# Reading mutations in an antibody against a DUF3467 protein

The target is a DUF3467 domain-containing protein from Thermoprotei: MMRVPKIIEKDGIIDEAKYSDVVRISHTYTSFILDFGYFIPPREGEEPKIYIHTRIYMSPQHAKLLLKALQDNIRKYEQKVGEIRLPEKREERPSTIIM

The starting antibody Fv: VH: QVQLQESGPGLVKPSETLSLTCTVSGGSYSISWYYWGWIRQPPGKGLEWIGSIFQNEILFYNPSLKSRVTISVDTSKNQFSLKMNSMTAADTAVYYCARIQPEPKKKKPSKPLYYFQYWGQGTLVTVSS VL: QSALTQPPSVSGAPGQRVAISCTGSSANVRGGDAVHWYQQLPRTAPKLLIYGNDERPSGVPDRFSGSQSGTSASLVITGLQPEDEADYFCQSLVHPTRTSVFGTGTKVTVL

The two are predicted to dock like this:
């Protein structure tokens, strides 16, 4: 009989949840690196910034499985909630995807 | 300096659609770089957030208003707009546009601050027969 | 719907100290969301007064200060002046829904 592993969550995980609207993906020969953060619009006289607050390492195999899992979940979301519309490519704002 | 100005009709009939425009001037970057919001205030009452927009298409709405509200951006005119259909007397209020400034908190920088840095002067919208 | 609770009014004589509380659920105030404060003079738009619990923007006098503890935030005005007579609103943002919530508002009267 195969059993599903029990999930154990860190105390207070909801209160410690982090916000991200930017991800930077890179890799070494042995690992994928996912850096999460958010965009900071420029104040008067300042440059635009991206603040990175979380770095996650995972194996290439796990990164590939993550891609599939996310794709599947997005499909389910669109079936129940509706199409996810994305901005047009001709936006003047810089892309948030960084390798 | 960045300035925001609301424009639109001051009088709307019940069941009709309100259409307001916020014109942004004095900024160094495209309005697509910023978060923008709409807030309203019924006479003598408090402030109510209506909704916000980022990157011209990423929208957040007050759940109680979501079915009636559309926010859009026209970057070529430095404008963003509010449409609210099925207006009633309860929707009589001063309507403000505002710019939202995200930035890291000192203690928990993984959750940004979101505050309304610059406000328009407001425009009164009365819903009456 | 989910408003932050403020006293309806506070008053003080010129030169005195007044404090305004802003109380919400633990998710809104204690759960990592900072509180911001706005001053609204009669018949004018709100103006940012304090952000991030305790940061003052340029041009705001140092007699205005803010703090946060537990489920409550506070705005303090020291050396109260006649021009401080206004409505004051707190505001917070709830993640990840990014829902903005304003306080019920406090009228400050200078006696």
């Amino acid at each position: 009989m195969m059993r599903v592993p029990k999930i154990i969550e860190k105390d207070g995980i909801i209160d410690e949840a982090k916000y991200s609207d930017v991800v930077r993906i890179s890799h070494t020969y042995t690992s994928f690196i996912l850096d999460f953060g958010y965009f900071i619009p420029p104040r008067e006289g300042e440059e635009p910034k991206i603040y990175i607050h979380t770095r996650i390492y995972m194996s290439p195999q796990h990164a590939k499985l993550l891609l599939k899992a996310l794709q599947d979940n997005i499909r389910k979301y669109e079936q129940k909630v509706g199409e996810i519309r994305l901005p047009e490519k001709r936006e003047e704002r810089p892309s948030t995807i960084i390798m | 300096q960045v300035q925001l100005q609301e424009s639109g009709p001051g009088l709307v009939k019940p069941s009709e659609t309100l259409s307001l425009t916020c014109t942004v001037s004095g900024g160094s970057y495209s309005i697509s770089w910023y978060y923008w919001g709409w807030i309203r205030q019924p006479p003598g009452k408090g402030l109510e957030w209506i909704g916000s927009i980022f990157q011209n298409e990423i929208l957040f709405y007050n759940p109680s208003l979501k079915s009636r509200v559309t926010i859009s951006v026209d970057t070529s005119k430095n404008q963003f707009s509010l449409k609210m259909n099925s207006m009633t007397a309860a929707d009589t209020a001063v309507y403000y546009c505002a710019r939202i400034q995200p930035e890291p908190k000192k203690k928990k920088p993984s959750k940004p601050l979101y505050y309304f840095q610059y406000w328009g002067q407001g425009t009164l919208v009365t819903v009456s027969s | 719907q989910s408003a932050l609770t403020q006293p309806p009014s506070v008053s003080g004589a010129p030169g005195q100290r007044v404090a305004i509380s802003c109380t919400g659920s633990s998710a809104n105030v204690r759960g990592g969301d900072a509180v911001h404060w706005y001053q609204q003079l009669p018949r004018t738009a709100p103006k940012l007064l304090i952000y991030g619990n305790d940061e003052r923007p340029s041009g705001v006098p140092d007699r205005f200060s803010g703090s946060q503890s537990g489920t409550s935030a506070s705005l303090v005005i020291t050396g109260l002046q006649p021009e401080d007579e206004a409505d004051y609103f707190c505001q917070s943002l709830v993640h990840p829904t990014r829902t903005s919530v304003f306080g019920t508002g406090t009228k400050v009267t200078v006696l």

The site combines target strands (D21, Y38, F39, I40), a short helix (D15, E16) and loops (A17 to Y19, P41 to P48, and around R93). The heavy-chain CDRs make most of the starting contacts, while light-chain CDR-L3 reaches target Y19. Numbering runs sequentially along each chain.

All structures and binding outcomes here are computed, not measured. Each mutant is built on and compared with the baseline, the best design so far.

## 1. Does heavy-chain Y35H/Q55F/Y114F do anything to binding?

Yes, it strengthens predicted binding and becomes the baseline. In CDR-H2, Q55 lies against target R93, whereas F55 rests on target D21, F39 and M99, a partly hydrophobic patch suited to a ring. In CDR-H3, F114 settles against target Y19, which Y114 only grazes. H35 in CDR-H1 gives up the tyrosine's hydrogen bond to target D21. Better nonpolar packing may outweigh that loss, but no single mutation can be credited.

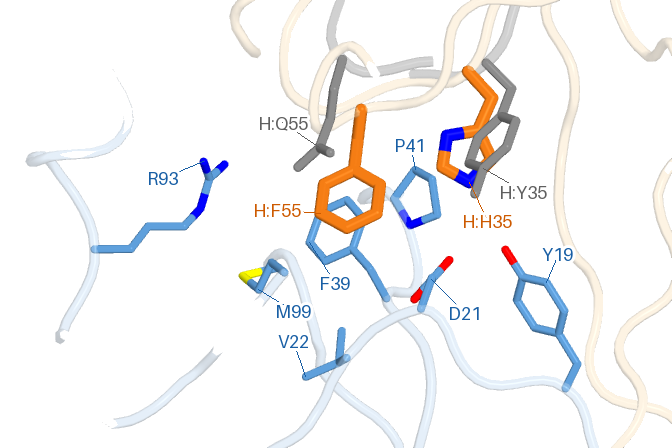
Heavy-chain Q55F and Y35H near target D21, F39 and M99, with old side chains gray, new ones orange and target residues blue. Here and below, any dashes link polar atoms that lie close in one sampled model; only those that persist from model to model count as bonds in the text.

## 2. Would dropping heavy-chain Y29H from the panel mean missing a better binder?

No, it is predicted to bind about the same. In CDR-H1, Y29 lies on target P42 and P48 and hydrogen-bonds to target E47 and the E46 backbone. Histidine keeps the P42 and E46 contacts, which appear to suffice.

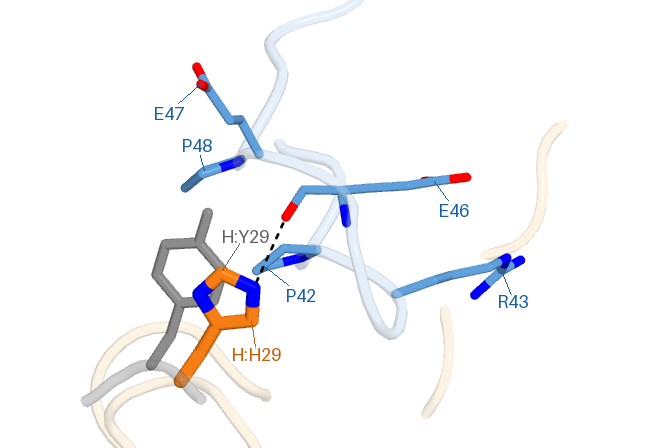
Heavy-chain Y29H beside target P42, E46, E47 and P48.

## 3. Does heavy-chain Y29I improve binding?

No, it is a large predicted regression. The mutant cannot be placed reliably on the target, so its contacts are unknown. Isoleucine has neither a flat ring to lay against proline nor a side-chain hydrogen-bond donor, and either lack could matter.

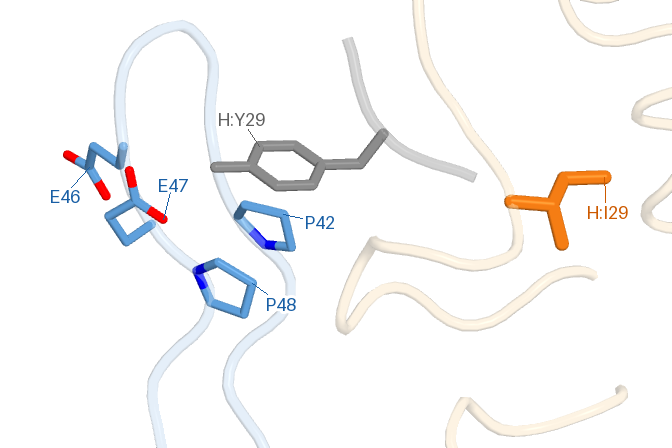
Heavy-chain Y29I laid onto the baseline pose, near target P42, E46 and P48.

## 4. Good or bad for binding: heavy-chain K111R with light-chain R30I/R98L?

Neither, by prediction. In CDR-H3, R111 keeps lysine's hydrogen bond to the target A17 backbone but loses the one to D15. Light-chain I30 forfeits a salt bridge to target D15, while L98 meets target Y19 as arginine does. Neither light-chain charge seems essential in this combination.

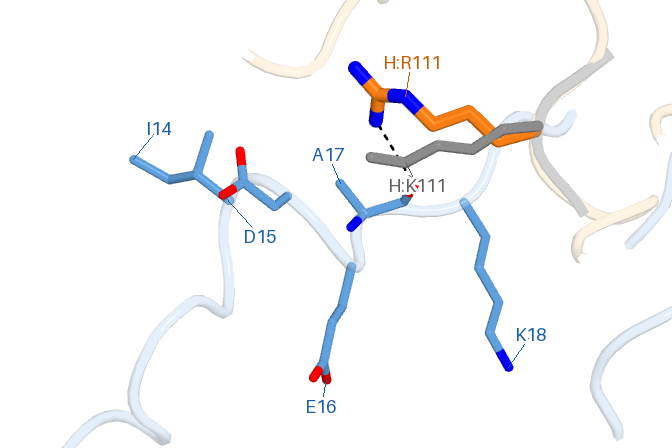
Heavy-chain K111R beside target D15, E16 and A17.

## 5. Gain, loss or no change from heavy-chain K108R?

No change is predicted. This CDR-H3 lysine has no lasting target contact, and arginine merely brushes target D15, probably too loosely for the opposite charges to help.

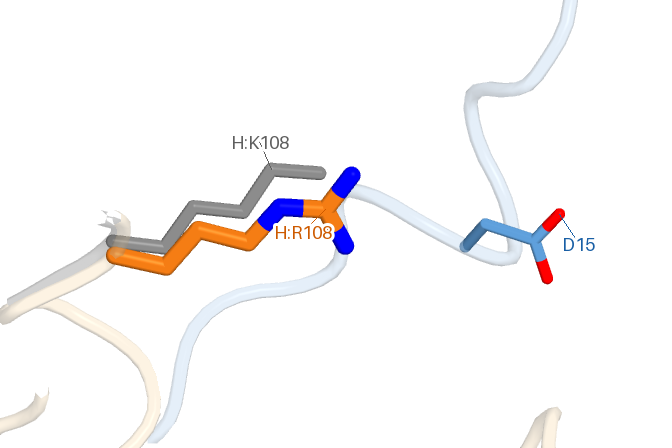
Heavy-chain K108R near target D15.

## 6. Does heavy-chain P112I affect binding at all?

Not really, it is predicted to be neutral. Both residues sit in CDR-H3 against target Y19 and Y38, suggesting that nonpolar surface matters more here than proline's rigidity.

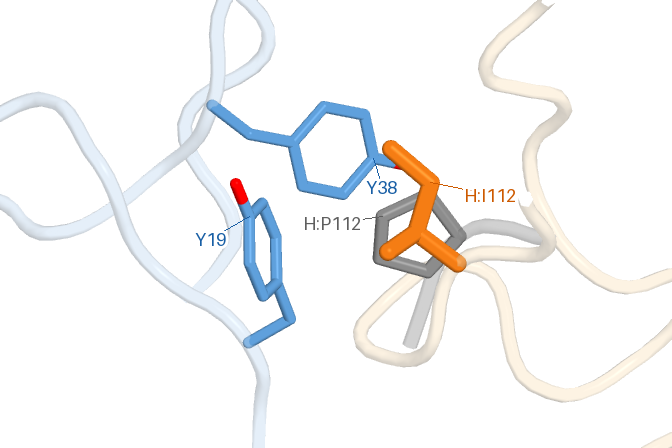
Heavy-chain P112I with target Y19 and Y38.

## 7. Would skipping heavy-chain E57G mean missing a better binder?

Yes, it is predicted to bind better and becomes the baseline. E57 in CDR-H2 presses on target P87, which glycine hardly reaches, and heavy-chain P104 gains contact with target I40. Removing a charge from beside a nonpolar proline may help, as may a more flexible backbone.

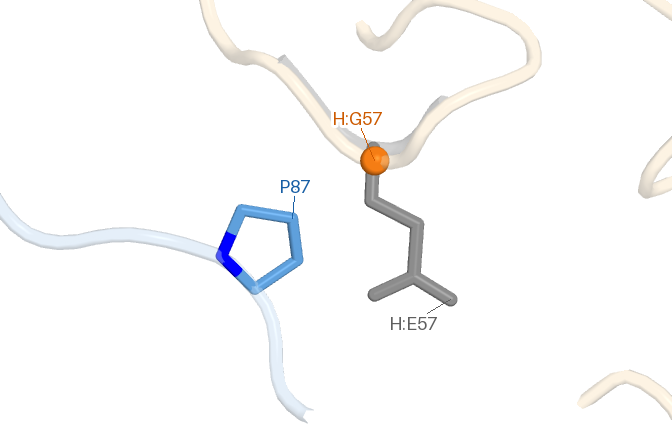
Heavy-chain E57G near target P87.

## 8. Is heavy-chain Y29R/P109I/P112D an improvement?

No, predicted binding falls sharply and the pose shifts. R29 gains a salt bridge to target E47 but loses the P48 contact and E46 backbone bond. In CDR-H3, I109 stays on target Y51 but loses proline's backbone hydrogen bond to target Y38. D112 pulls away from target Y19 and Y38, and heavy-chain S110 loses its backbone bond to Y19. Aspartate plausibly suits those rings poorly, though the three effects cannot be separated.

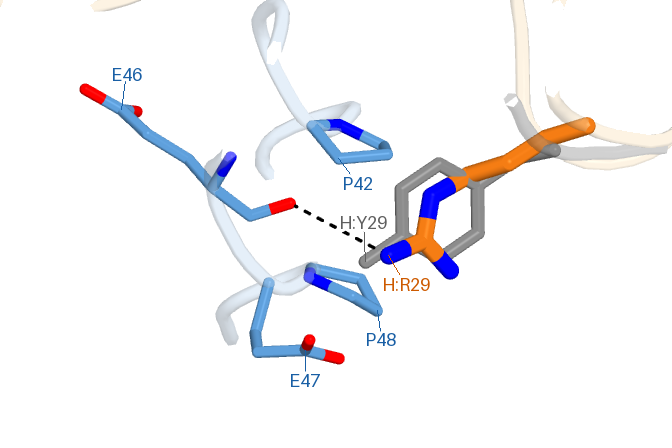
Heavy-chain Y29R beside target P42, E46, E47 and P48.

## 9. Is heavy-chain K111R alone good or bad for binding?

Neither, in the model. Arginine keeps the hydrogen bond to the target D15 backbone and adds one to A17, but loses contact with E16. Either long, positive side chain can apparently serve these backbone carbonyls.

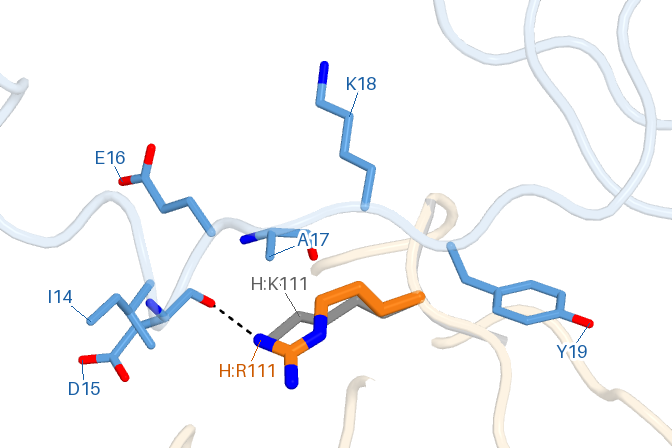
Heavy-chain K111R with target D15, E16 and A17.

## 10. Gain, loss or no change from heavy-chain N56G?

Predicted binding is unchanged. N56 in CDR-H2 touches target M99, whereas glycine only skims target P87, so the asparagine side chain seems dispensable.

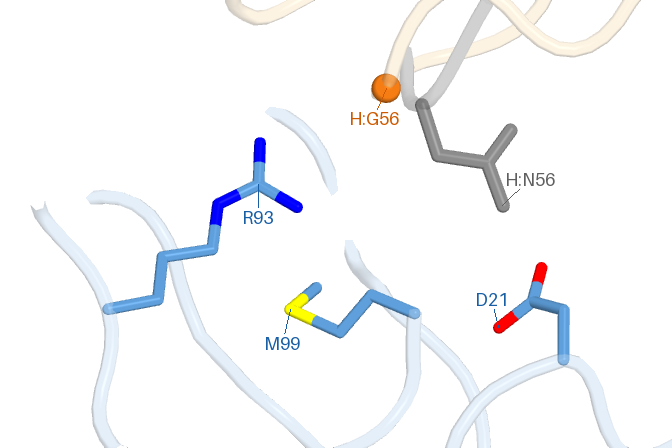
Heavy-chain N56G near target R93 and M99.

## 11. Does heavy-chain F55G do anything to binding?

Yes, it greatly weakens predicted binding. Glycine abandons the ring's contacts with target F39 and M99 and scarcely reaches R93. Heavy-chain Y29 also loses its hold on target E46 and P48, and new hydrogen bonds elsewhere do not compensate. The ring likely anchors this side of the interface.

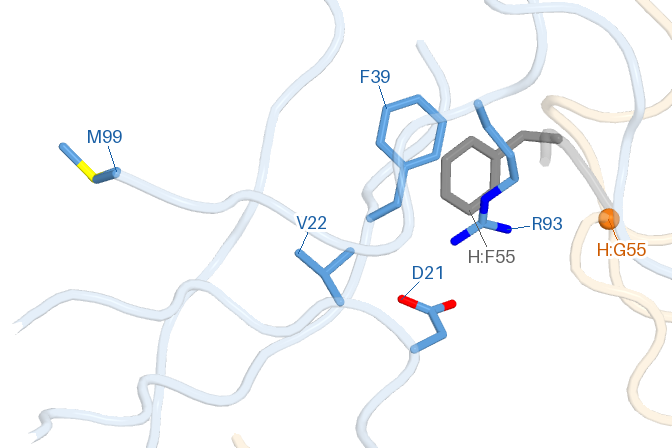
Heavy-chain F55G with target D21, F39 and M99.

## 12. Would leaving out heavy-chain Y29W cost us a better binder?

No, predicted binding is about equal. Tryptophan preserves the contacts with target P42 and P48 and the E46 backbone bond, and also leans on E47. Like tyrosine and histidine, it offers a ring and a donor, which may be all this position needs.

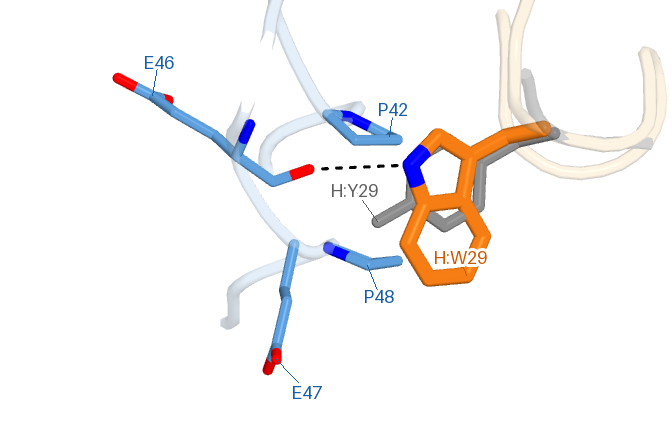
Heavy-chain Y29W beside target P42, E46, E47 and P48.

## 13. Does heavy-chain P102A represent an improvement?

Yes, a predicted improvement, and it becomes the baseline. P102 in CDR-H3 rests on target P41, while alanine only grazes target F39, I40 and P41. Heavy-chain W33 gains contact with target R93. The local contacts do not explain the gain, though releasing proline's backbone constraint might.

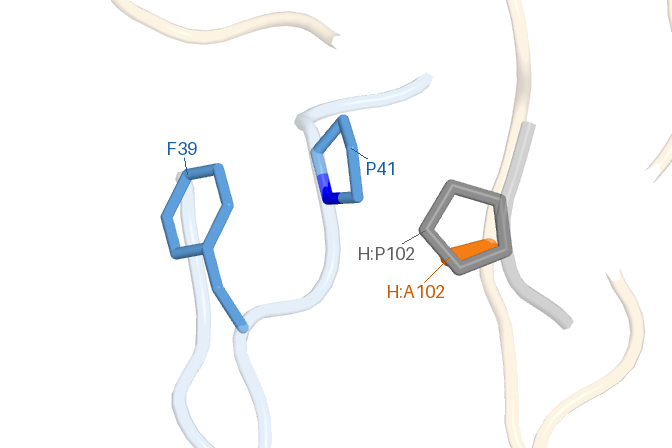
Heavy-chain P102A near target F39 and P41.

## 14. Good or bad on this baseline: heavy-chain K111R?

Again neither, by prediction. Both side chains hydrogen-bond to the target D15 backbone and lie against A17, so they look interchangeable.

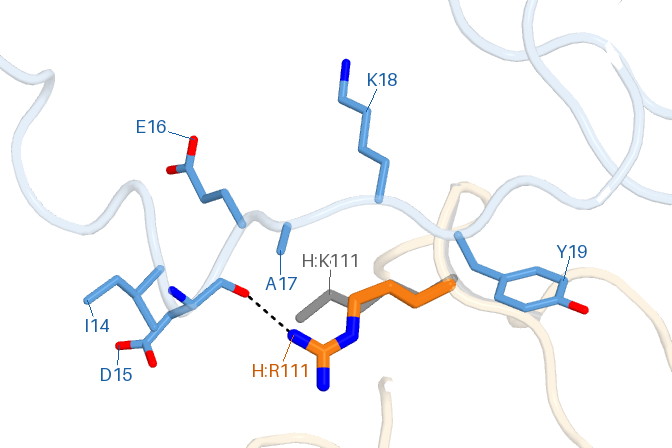
Heavy-chain K111R near target D15 and A17.

## 15. Gain, loss or no change from heavy-chain F55W/Y115T with light-chain Y51I?

The prediction is no change. W55 still covers target F39 and M99, but loses the D21 contact and a backbone hydrogen bond to target R90. T115 in CDR-H3 drops tyrosine's hydrogen bond to target R43, and light-chain framework I51 loses a faint contact with that arginine. Keeping a ring at heavy-chain 55 may be what makes the set tolerable.

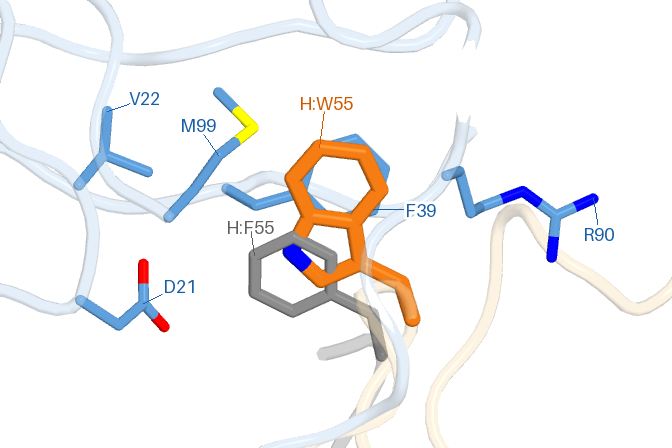
Heavy-chain F55W with target D21, F39, R90 and M99.

## 16. Does heavy-chain N56W change binding?

Yes, it weakens predicted binding. Tryptophan keeps asparagine's contact with target M99 and adds R93, but heavy-chain W33 loses its own contact with R93. The bulky ring may be displacing a useful neighbor.

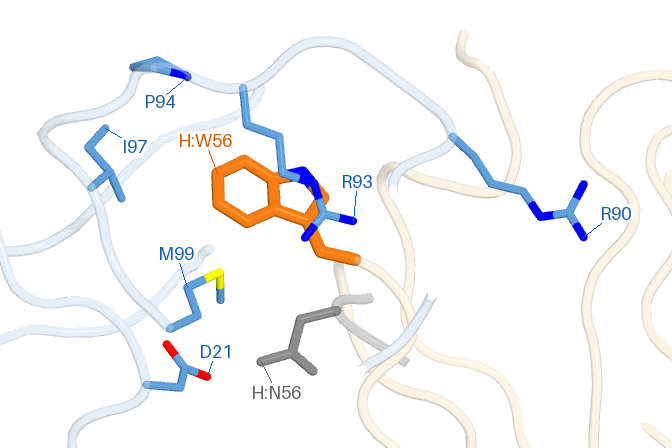
Heavy-chain N56W beside target R93 and M99.

## 17. Would omitting heavy-chain Y29R/F54L/N56L mean missing a better binder?

No, predicted binding declines. R29 retains tyrosine's contacts and adds a salt bridge to target E47. L54 in CDR-H2 stays as peripheral as phenylalanine. L56 reaches target R93 as well as M99, while heavy-chain F55 loses contact with target D21. Crowding at 56 would echo N56W, but no mutation is isolated.

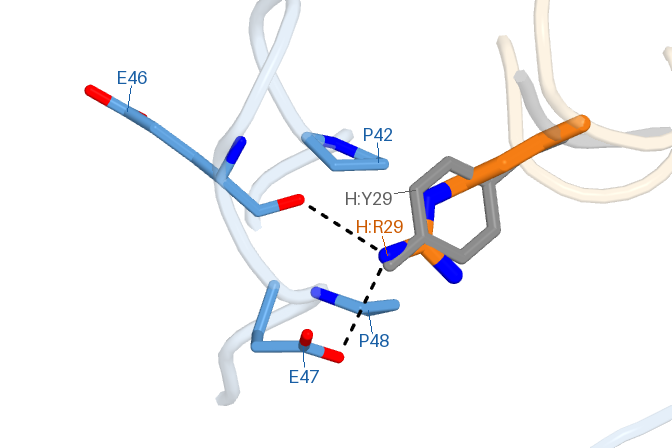
Heavy-chain Y29R near target P42, E46, E47 and P48.

## The resulting design

The best design is mutant 13, carrying heavy-chain Y35H/Q55F/E57G/P102A/Y114F. It is predicted to bind far better than the start, with moderate confidence in the modelled interface.

Its sequence: VH: QVQLQESGPGLVKPSETLSLTCTVSGGSYSISWYHWGWIRQPPGKGLEWIGSIFFNGILFYNPSLKSRVTISVDTSKNQFSLKMNSMTAADTAVYYCARIQAEPKKKKPSKPLFYFQYWGQGTLVTVSS VL: QSALTQPPSVSGAPGQRVAISCTGSSANVRGGDAVHWYQQLPRTAPKLLIYGNDERPSGVPDRFSGSQSGTSASLVITGLQPEDEADYFCQSLVHPTRTSVFGTGTKVTVL

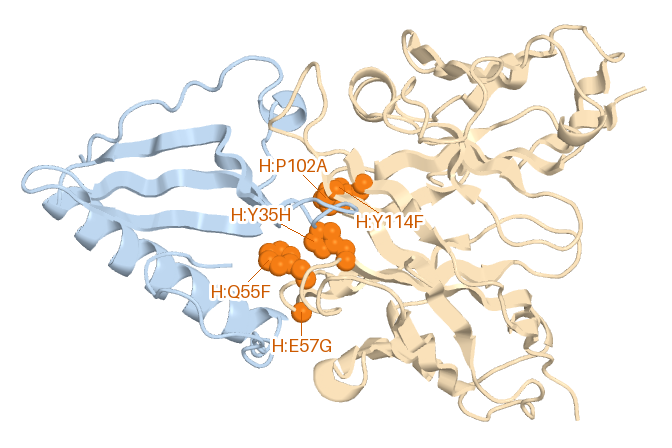
The whole final complex, with the target pale blue, the binder pale orange and side chains that differ from the start as orange spheres.

## What this target wants

The predictions favor two aromatic anchors on the heavy chain: phenylalanine, or possibly tryptophan, at 55 against target F39 and M99, and a hydrogen-bonding ring at 29 against target P42 and the E46 backbone. They also favor glycine at heavy-chain 57, alanine at 102, a small residue at 56, a nonpolar one at 112 against target Y19 and Y38, and lysine or arginine at 111 near target D15.

The best model also places heavy-chain W33 on target F39, Y34 on P41 and P42, and E103 in a salt bridge with R43, with backbone bonds from heavy-chain P109 and S110 to target Y38 and Y19. None of these positions is tested alone.

On the heavy chain, the predictions argue against glycine at 55, isoleucine at 29 and bulk at 56. Arginine at 29 and aspartate at 112 are suspect, though seen only in combinations. An extra contact or salt bridge does not by itself bring a predicted gain.